# Reshaping a minibinder against a bacterial tyrosine recombinase domain

The binder covers a surface on a bacterial Tyr recombinase domain-containing protein where helices present a hydrophobic patch beside arginine-rich loops. It is a helical minibinder of 82 residues. All structures and outcomes here come from computation, and none from measurement.

Target sequence: MAGKQAKVLTATQISTVLLHLGSTRHGVRDRVMFLLSAKAGLRAKEIACITWSMVLTATGEVGDMIHLEDKATKRASGRSIPMNRELRSALVELHARGIRSPDHPVIFSERGIGMTANTVVAWFSRLYDRLGFLGCSSHSGRRTFVTNAARKVGQAGGSLRDVQQLAGHRSLAMTARYIESDSDSQRRLVNLI

Starting binder: MEEQIREALEIAEEELEEFEAALDGTEEEFNAAKEKLKSRLQYIFSLILAYKGNAEELFMRYEDINVGFDEVADEWDERQAQ

Predicted structure:
């Protein structure tokens, strides 16, 4: 389990996934789920737990930031991630398909209820198996996000500290909350990858 | 400085194996292994930030260890919730 590394996705593989998801029954939801992984670096449990309150502005519109919060009372592991343009567009489309309370999950099943982290993991496993992407898992999108961010952060005017903060590791959770970041560089970064 | 970072990464990879093995230990043993690796990762990242060469490979190796850290910590929390 620990130390086994999921493969990163190539740009061609990302395009292939997005094309395939355009034809699925839940294409808009599925595209959001994949883009949360590949373009925002969310882990499967974060994808399962993300609610509309974490992506909507005070006026109830989709904002430009994902504000991940840890709902466990004893853990302070939240982070804020600027939305990639493609991800934001998918969220706007998904939001427009129905009225959602702020507490409602962004990602839900056919019955309108949230998914478990294990269900999200299984969804990615089935997706990548179907496309023949050997060695890919629910971690592949996140690893791709971090890899591409590390390559491009200099072009965005930022540093590896910005990448580490977007990745949101438990080893640095308290430190990350108190370290100033370059939000303009992070916004540029997510649209370069 | 690159050699210093690589040596610290090798130690961190060993400490990750110890941290994973600590899942079968007491809470005290688990927390000790957790804090040991956490301190190592903070040290490695400080070196990476100071490094003037191409840090991409070093940073991705550091990142992979952090993924392992997160997975072990998540596994512990999941077991305690049972």
């Amino acid at each position: 389990m620990a130390g086994k590394q999921a493969k990163v996705l190539t740009a061609t593989q990302i395009s292939t996934v997005l094309l395939h998801l355009g034809s699925t029954r839940h294409g808009v939801r599925d595209r959001v789920m994949f883009l949360l992984s590949a373009k925002a670096g969310l882990r499967a449990k974060e994808i399962a737990c993300i609610t509309w309150s974490m992506v909507l502005t005070a006026t109830g519109e989709v904002g430009d930031m994902i504000h991940l919060e840890d709902k466990a009372t004893k853990r302070a592991s939240g982070r804020s991630i600027p939305m990639n343009r493609e991800l934001r567009s998918a969220l706007v489309e998904l939001h427009a398909r129905g009225i959602r309370s702020p507490d409602h999950p962004v990602i839900f099943s056919e019955r309108g209820i949230g998914m478990t982290a294990n269900t999200v993991v299984a969804w990615f496993s089935r997706l990548y198996d179907r496309l023949g992407f050997l060695g890919c898992s629910s971690h592949s999108g996140r690893r791709t996000f971090v890899t591409n961010a590390a390559r491009k952060v200099g072009q965005a005017g930022g540093s590896l500290r910005d990448v580490q903060q977007l990745a949101g590791h438990r080893s640095l959770a308290m430190t990350a909350r108190y370290i100033e970041s370059d939000s303009d560089s992070q916004r540029r970064l997510v649209n370069l990858i | 400085m690159e050699e210093q970072i690589r040596e610290a990464l090798e130690i961190a990879e060993e400490e990750l194996e110890e941290f994973e093995a600590a899942l079968d230990g007491t809470e005290e043993e688990f927390n000790a292994a957790k804090e040991k690796l956490k301190s190592r990762l903070q040290y490695i990242f400080s070196l990476i930030l100071a490094y003037k060469g191409n840090a991409e490979e070093l940073f991705m190796r550091y990142e992979d260890i952090n993924v392992g850290f997160d997975e072990v910590a998540d596994e512990w929390d999941e077991r305690q919730a049972q």

At the outset, the binder's second and third helices meet this surface. Binder Phe45 and Phe59 lie against target Leu160, while binder Asp70, Asp74 and Asp77 gather around target Arg170. Each step is compared with the working design, the best so far, and its swaps are discarded unless said to be kept.

1. What does L16N+E63L do to the starting binder? The variant ranks far lower. Binder Leu16, in helix 1, has no steady target contact, whereas Glu63, in helix 3, rests against target Val146 and hydrogen-bonds to target His169. The variant cannot be placed reliably. Leucine's inability to make that bond may matter, but either swap could be responsible.

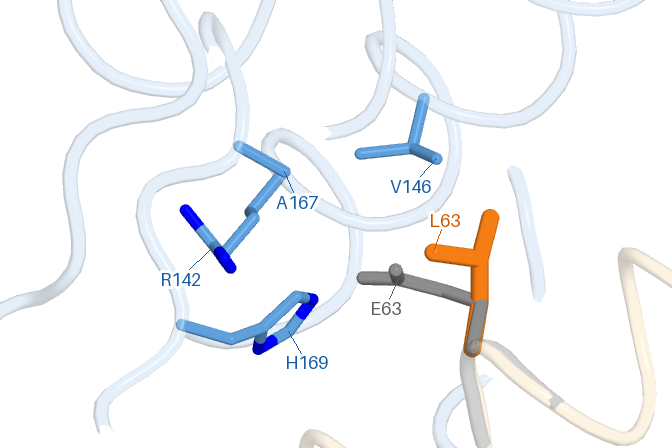
E63L laid onto the earlier pose, with the old side chain gray, the new one orange, and target Arg142, Val146, Ala167 and His169 blue. Dashes in these pictures mark polar contacts in a single prediction; some don't hold up in repeat predictions, and the text doesn't count them.

2. How does V67E, in helix 3, fare? It is predicted to bind far worse. Binder Val67 only grazes target His169, and with glutamate there no dependable binding arrangement emerges. A new negative charge one turn from binder Glu63 may be hard to accommodate.

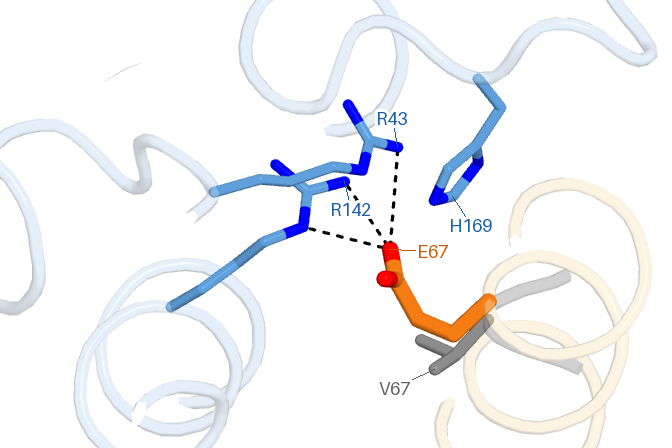
V67E beside target Arg43, Arg142 and His169.

3. What follows from Y62F+E63G? The modelled interface deteriorates sharply. Binder Tyr62 lightly touches target Gln164 and Leu172, and phenylalanine removes its hydroxyl. Glycine at 63 removes the side chain that meets target Val146 and His169, and could also loosen helix 3. The resulting placement is uncertain, and the swaps' effects cannot be separated.

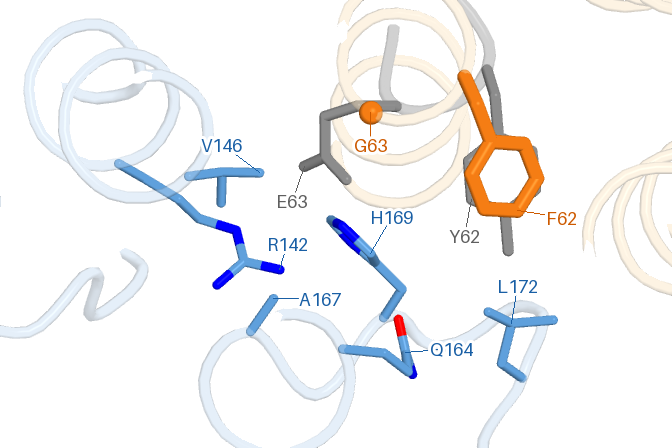
Y62F+E63G with target Val146, Gln164, His169 and Leu172.

4. Does F59M help or hurt? It is expected to hurt greatly. Binder Phe59, in helix 3, sits against target Ala150, Leu160 and Val163, while the methionine variant finds no convincing fit. Methionine is also hydrophobic, so the patch may need the breadth and rigidity of a ring.

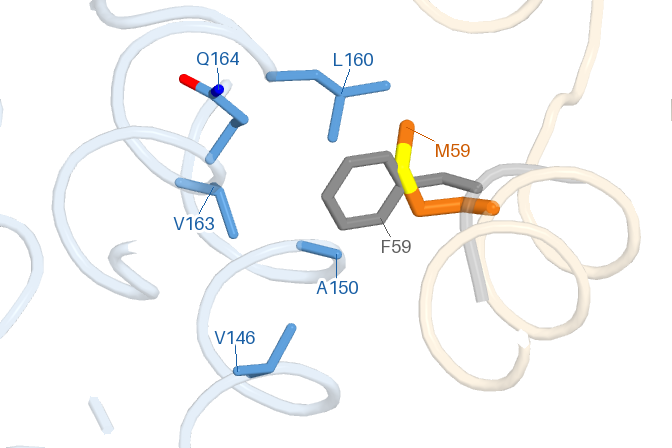
F59M laid onto the earlier pose, near target Ala150, Leu160 and Val163.

5. Where does A73H rank? About level with the working design, so alanine stays. Binder Ala73, late in helix 3, lies against target Arg170, which histidine only brushes. The close approach of binder Lys34 to that like-charged arginine also disappears, so a small loss and a small gain may cancel.

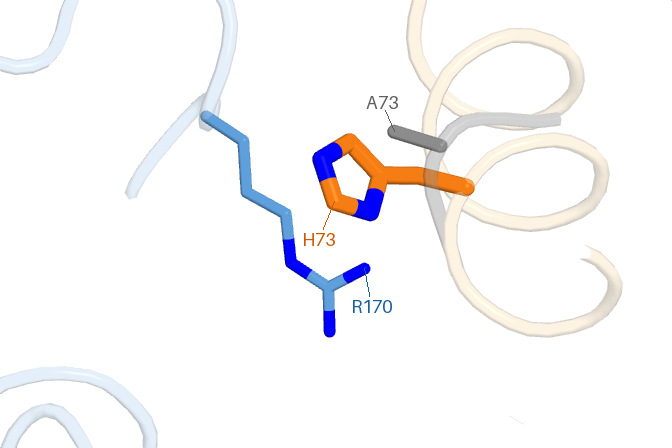
A73H next to target Arg170.

6. What is the effect of I48W+N66S? The predicted effect is strongly negative. Binder Ile48, in helix 2, skims target Leu160, and binder Asn66, in helix 3, leans on target His169 and hydrogen-bonds to Ser171. The variant has no well-defined position on the target. Tryptophan may be too bulky, serine too short, or both.

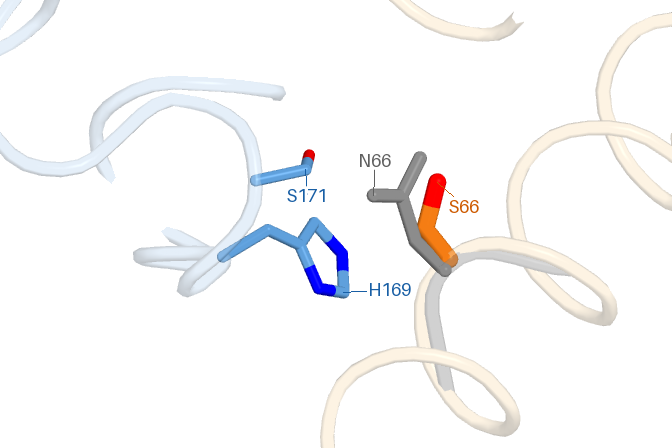
N66S laid onto the earlier pose, beside target His169 and Ser171.

7. How does Q42E, in helix 2, compare? It ranks higher and enters the working design. Binder Gln42 hydrogen-bonds to the backbone of target Ser171 and touches Leu172, whereas glutamate makes only glancing contact with target Ser171 and Ala173. These contacts do not explain the gain, though a negative charge may suit so basic a surface.

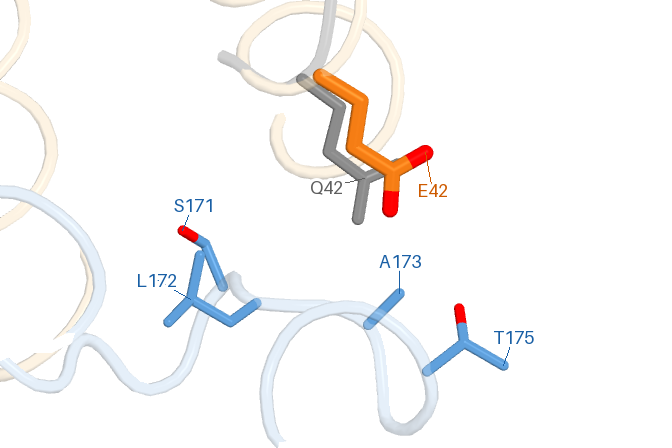
Q42E with target Ser171, Leu172, Ala173 and Thr175.

8. What happens with E63Y? The modelled interface improves, and the swap is kept. In the working design, binder Glu63 forms a salt bridge with target Arg142 and a hydrogen bond with His169. Tyrosine gives these up but stays against target Val146 and His169 and also reaches Arg143. Elsewhere, binder Asp74 gains a salt bridge to target Lys45. The ring's wider coverage plausibly outweighs the lost polar contacts.

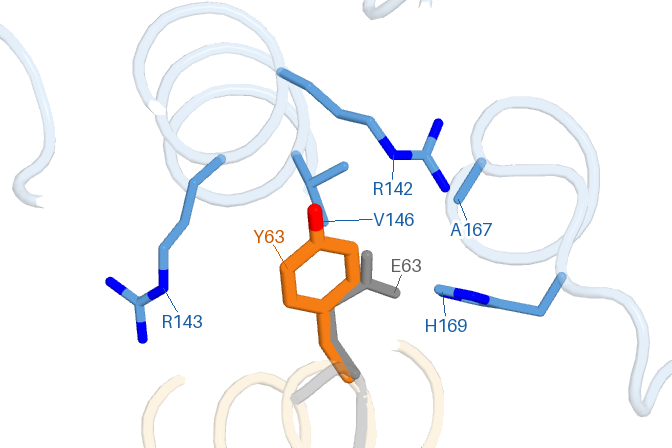
E63Y among target Arg142, Arg143, Val146 and His169.

9. And Y63W, at the same position? This variant is predicted to bind much worse. Tryptophan still meets target Val146 and His169 but trades Arg143 for Arg142 and Ala167, and binder Asp74 loses its bridge to target Lys45. The larger ring may shift how helix 3 sits, which suggests that shape matters beyond being aromatic.

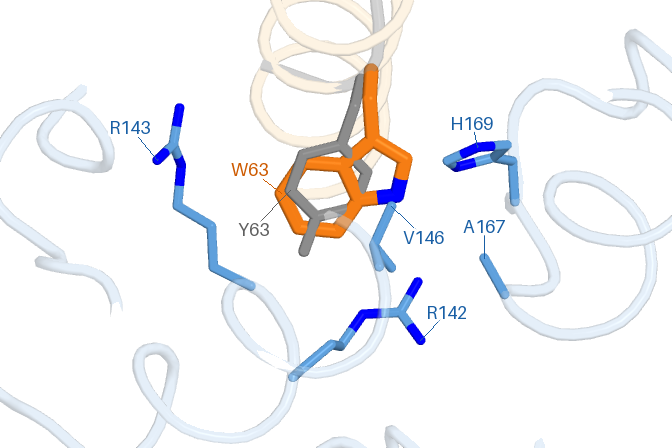
Y63W among target Arg142, Arg143, Val146, Ala167 and His169.

10. What does M60N bring? It ranks far lower. Binder Met60, in helix 3, stretches across target Arg143, Val146 and Thr147, and with asparagine the binder cannot be positioned with confidence. A short polar amide probably cannot cover the surface that the long nonpolar chain does.

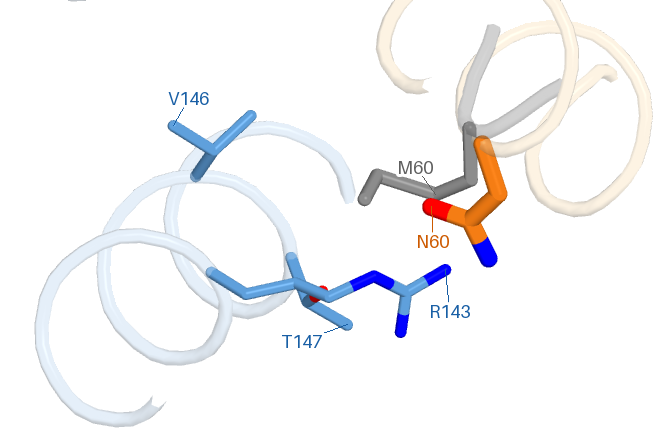
M60N laid onto the earlier pose, with target Arg143, Val146 and Thr147.

11. Which way does L41H, in helix 2, move the design? The predicted effect is negative. Histidine sits more fully against target Ser171 than leucine does, but binder Lys38 loses that serine, binder Ala73 leaves target Arg170, and binder Asp74 no longer pairs with target Lys45. The local gain seems to come at the expense of the wider interface.

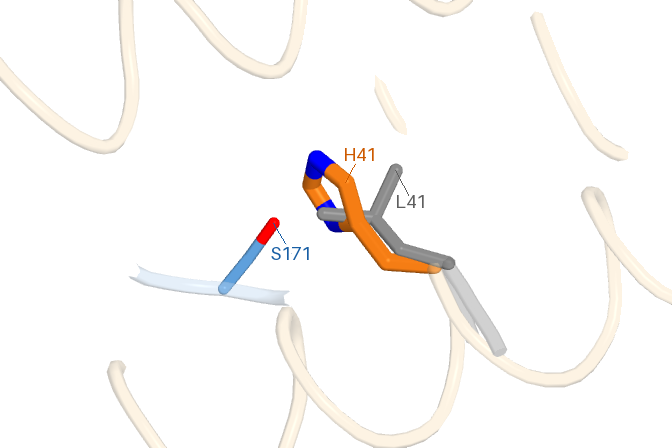
L41H beside target Ser171.

12. How does the design respond to F59K? Its modelled interface deteriorates severely. The binder loses the ring that covers target Ala150, Leu160 and Val163, and no trustworthy complex results. Burying a charge there is probably costly, but uncharged methionine also fares poorly in step 4, pointing to the missing ring as a shared cause.

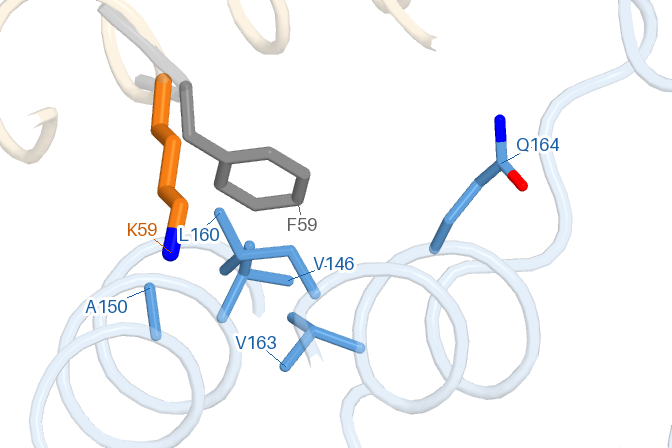
F59K laid onto the earlier pose, near target Ala150, Leu160 and Val163.

13. What comes of E56H+V67E, both in helix 3? The variant is predicted to bind better, and both swaps are kept. Binder Glu56 forms a salt bridge with target Arg151. Histidine instead hydrogen-bonds to the backbone and side chain of target Thr147 while lying against Ala150 and Arg151. Binder Glu67 pairs with target Arg142 and hydrogen-bonds to His169, which valine scarcely reaches, and binder Asp70 now rests on that histidine without bonding to it. Neither swap can take sole credit. The contrast with step 2 may arise because binder Glu63 is gone, leaving room for another acid near target Arg142.

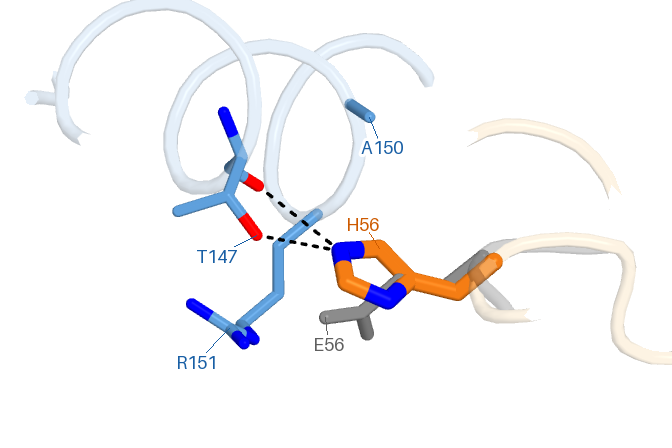
E56H with target Thr147, Ala150 and Arg151.

14. What does D74L do, toward the end of helix 3? It is expected to hurt badly. Binder Asp74 now forms salt bridges with target Arg75 and Arg170, whereas leucine merely brushes target Lys45 and Arg170. Binder Lys34 is no longer close to target Arg170, but any relief from repulsion apparently cannot offset the lost charge pairing.

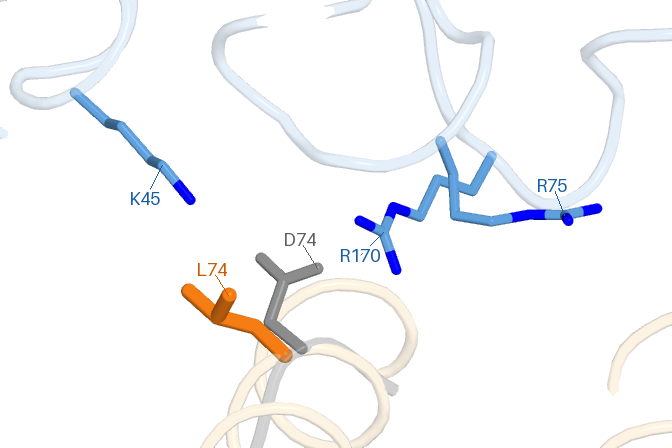
D74L with target Lys45, Arg75 and Arg170.

15. What about D74S? It ranks far below the working design. Serine is polar but cannot form salt bridges with target Arg75 and Arg170, and the binder's placement becomes unreliable. Taken with leucine, this suggests that the position needs negative charge.

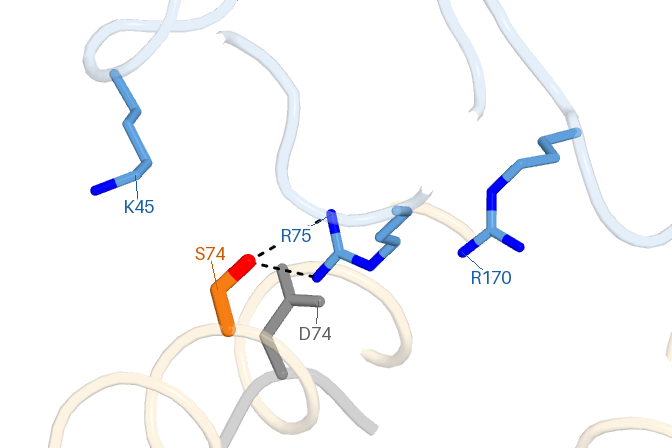
D74S with target Lys45, Arg75 and Arg170.

16. How does N66T+E78D, in helix 3, turn out? It is predicted to bind worse. Binder Thr66 stays against target His169 and hydrogen-bonds to it, but lacks asparagine's bond to target Ser171. Binder Glu78 hardly reaches target Lys45, while aspartate forms a salt bridge with target Lys74. The lost serine bond, or threonine's poorer fit in a helix, could outweigh these gains, though neither swap is tested alone.

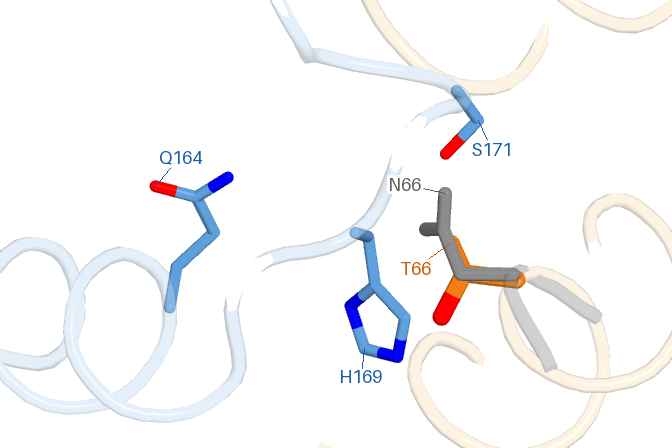
N66T with target Gln164, His169 and Ser171.

The best design overall is that of step 13, carrying Q42E+E56H+E63Y+V67E. It ranks far higher than the start, and its interface is predicted with confidence.

Final binder: MEEQIREALEIAEEELEEFEAALDGTEEEFNAAKEKLKSRLEYIFSLILAYKGNAHELFMRYYDINEGFDEVADEWDERQAQ

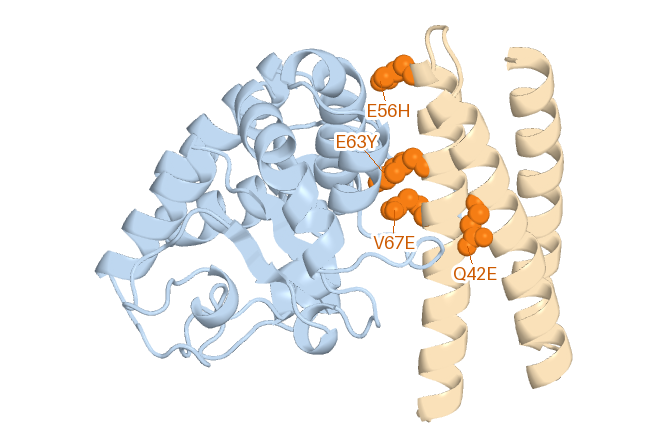
The final complex, with the target pale blue, the binder pale orange, and side chains that differ from the start as orange spheres.

Against this target, the predictions favor a binder whose third helix runs from hydrophobic contacts to acidic ones. The hydrophobic end wants the ring of binder Phe59 on target Ala150, Leu160 and Val163, and a long nonpolar chain like binder Met60 across target Val146 and Thr147. Binder Phe45 and Leu49 add contacts from helix 2, though neither is varied.

In the middle, the predictions favor binder Tyr63 against target Arg143, Val146 and His169. With it in place, they favor the pair of binder His56 at target Thr147 and binder Glu67 at target Arg142. Glutamate is preferred at binder position 42, and Asn66 seems worth keeping, although it is changed only alongside other swaps. The basic loops call for negative charge at binder position 74, flanked by Asp70 and Asp77.

In the binder, the predictions disfavor losing the ring at 59, a short polar residue at 60, tryptophan at 63, histidine at 41, a neutral residue at 74 and, probably, glutamates at 63 and 67 together.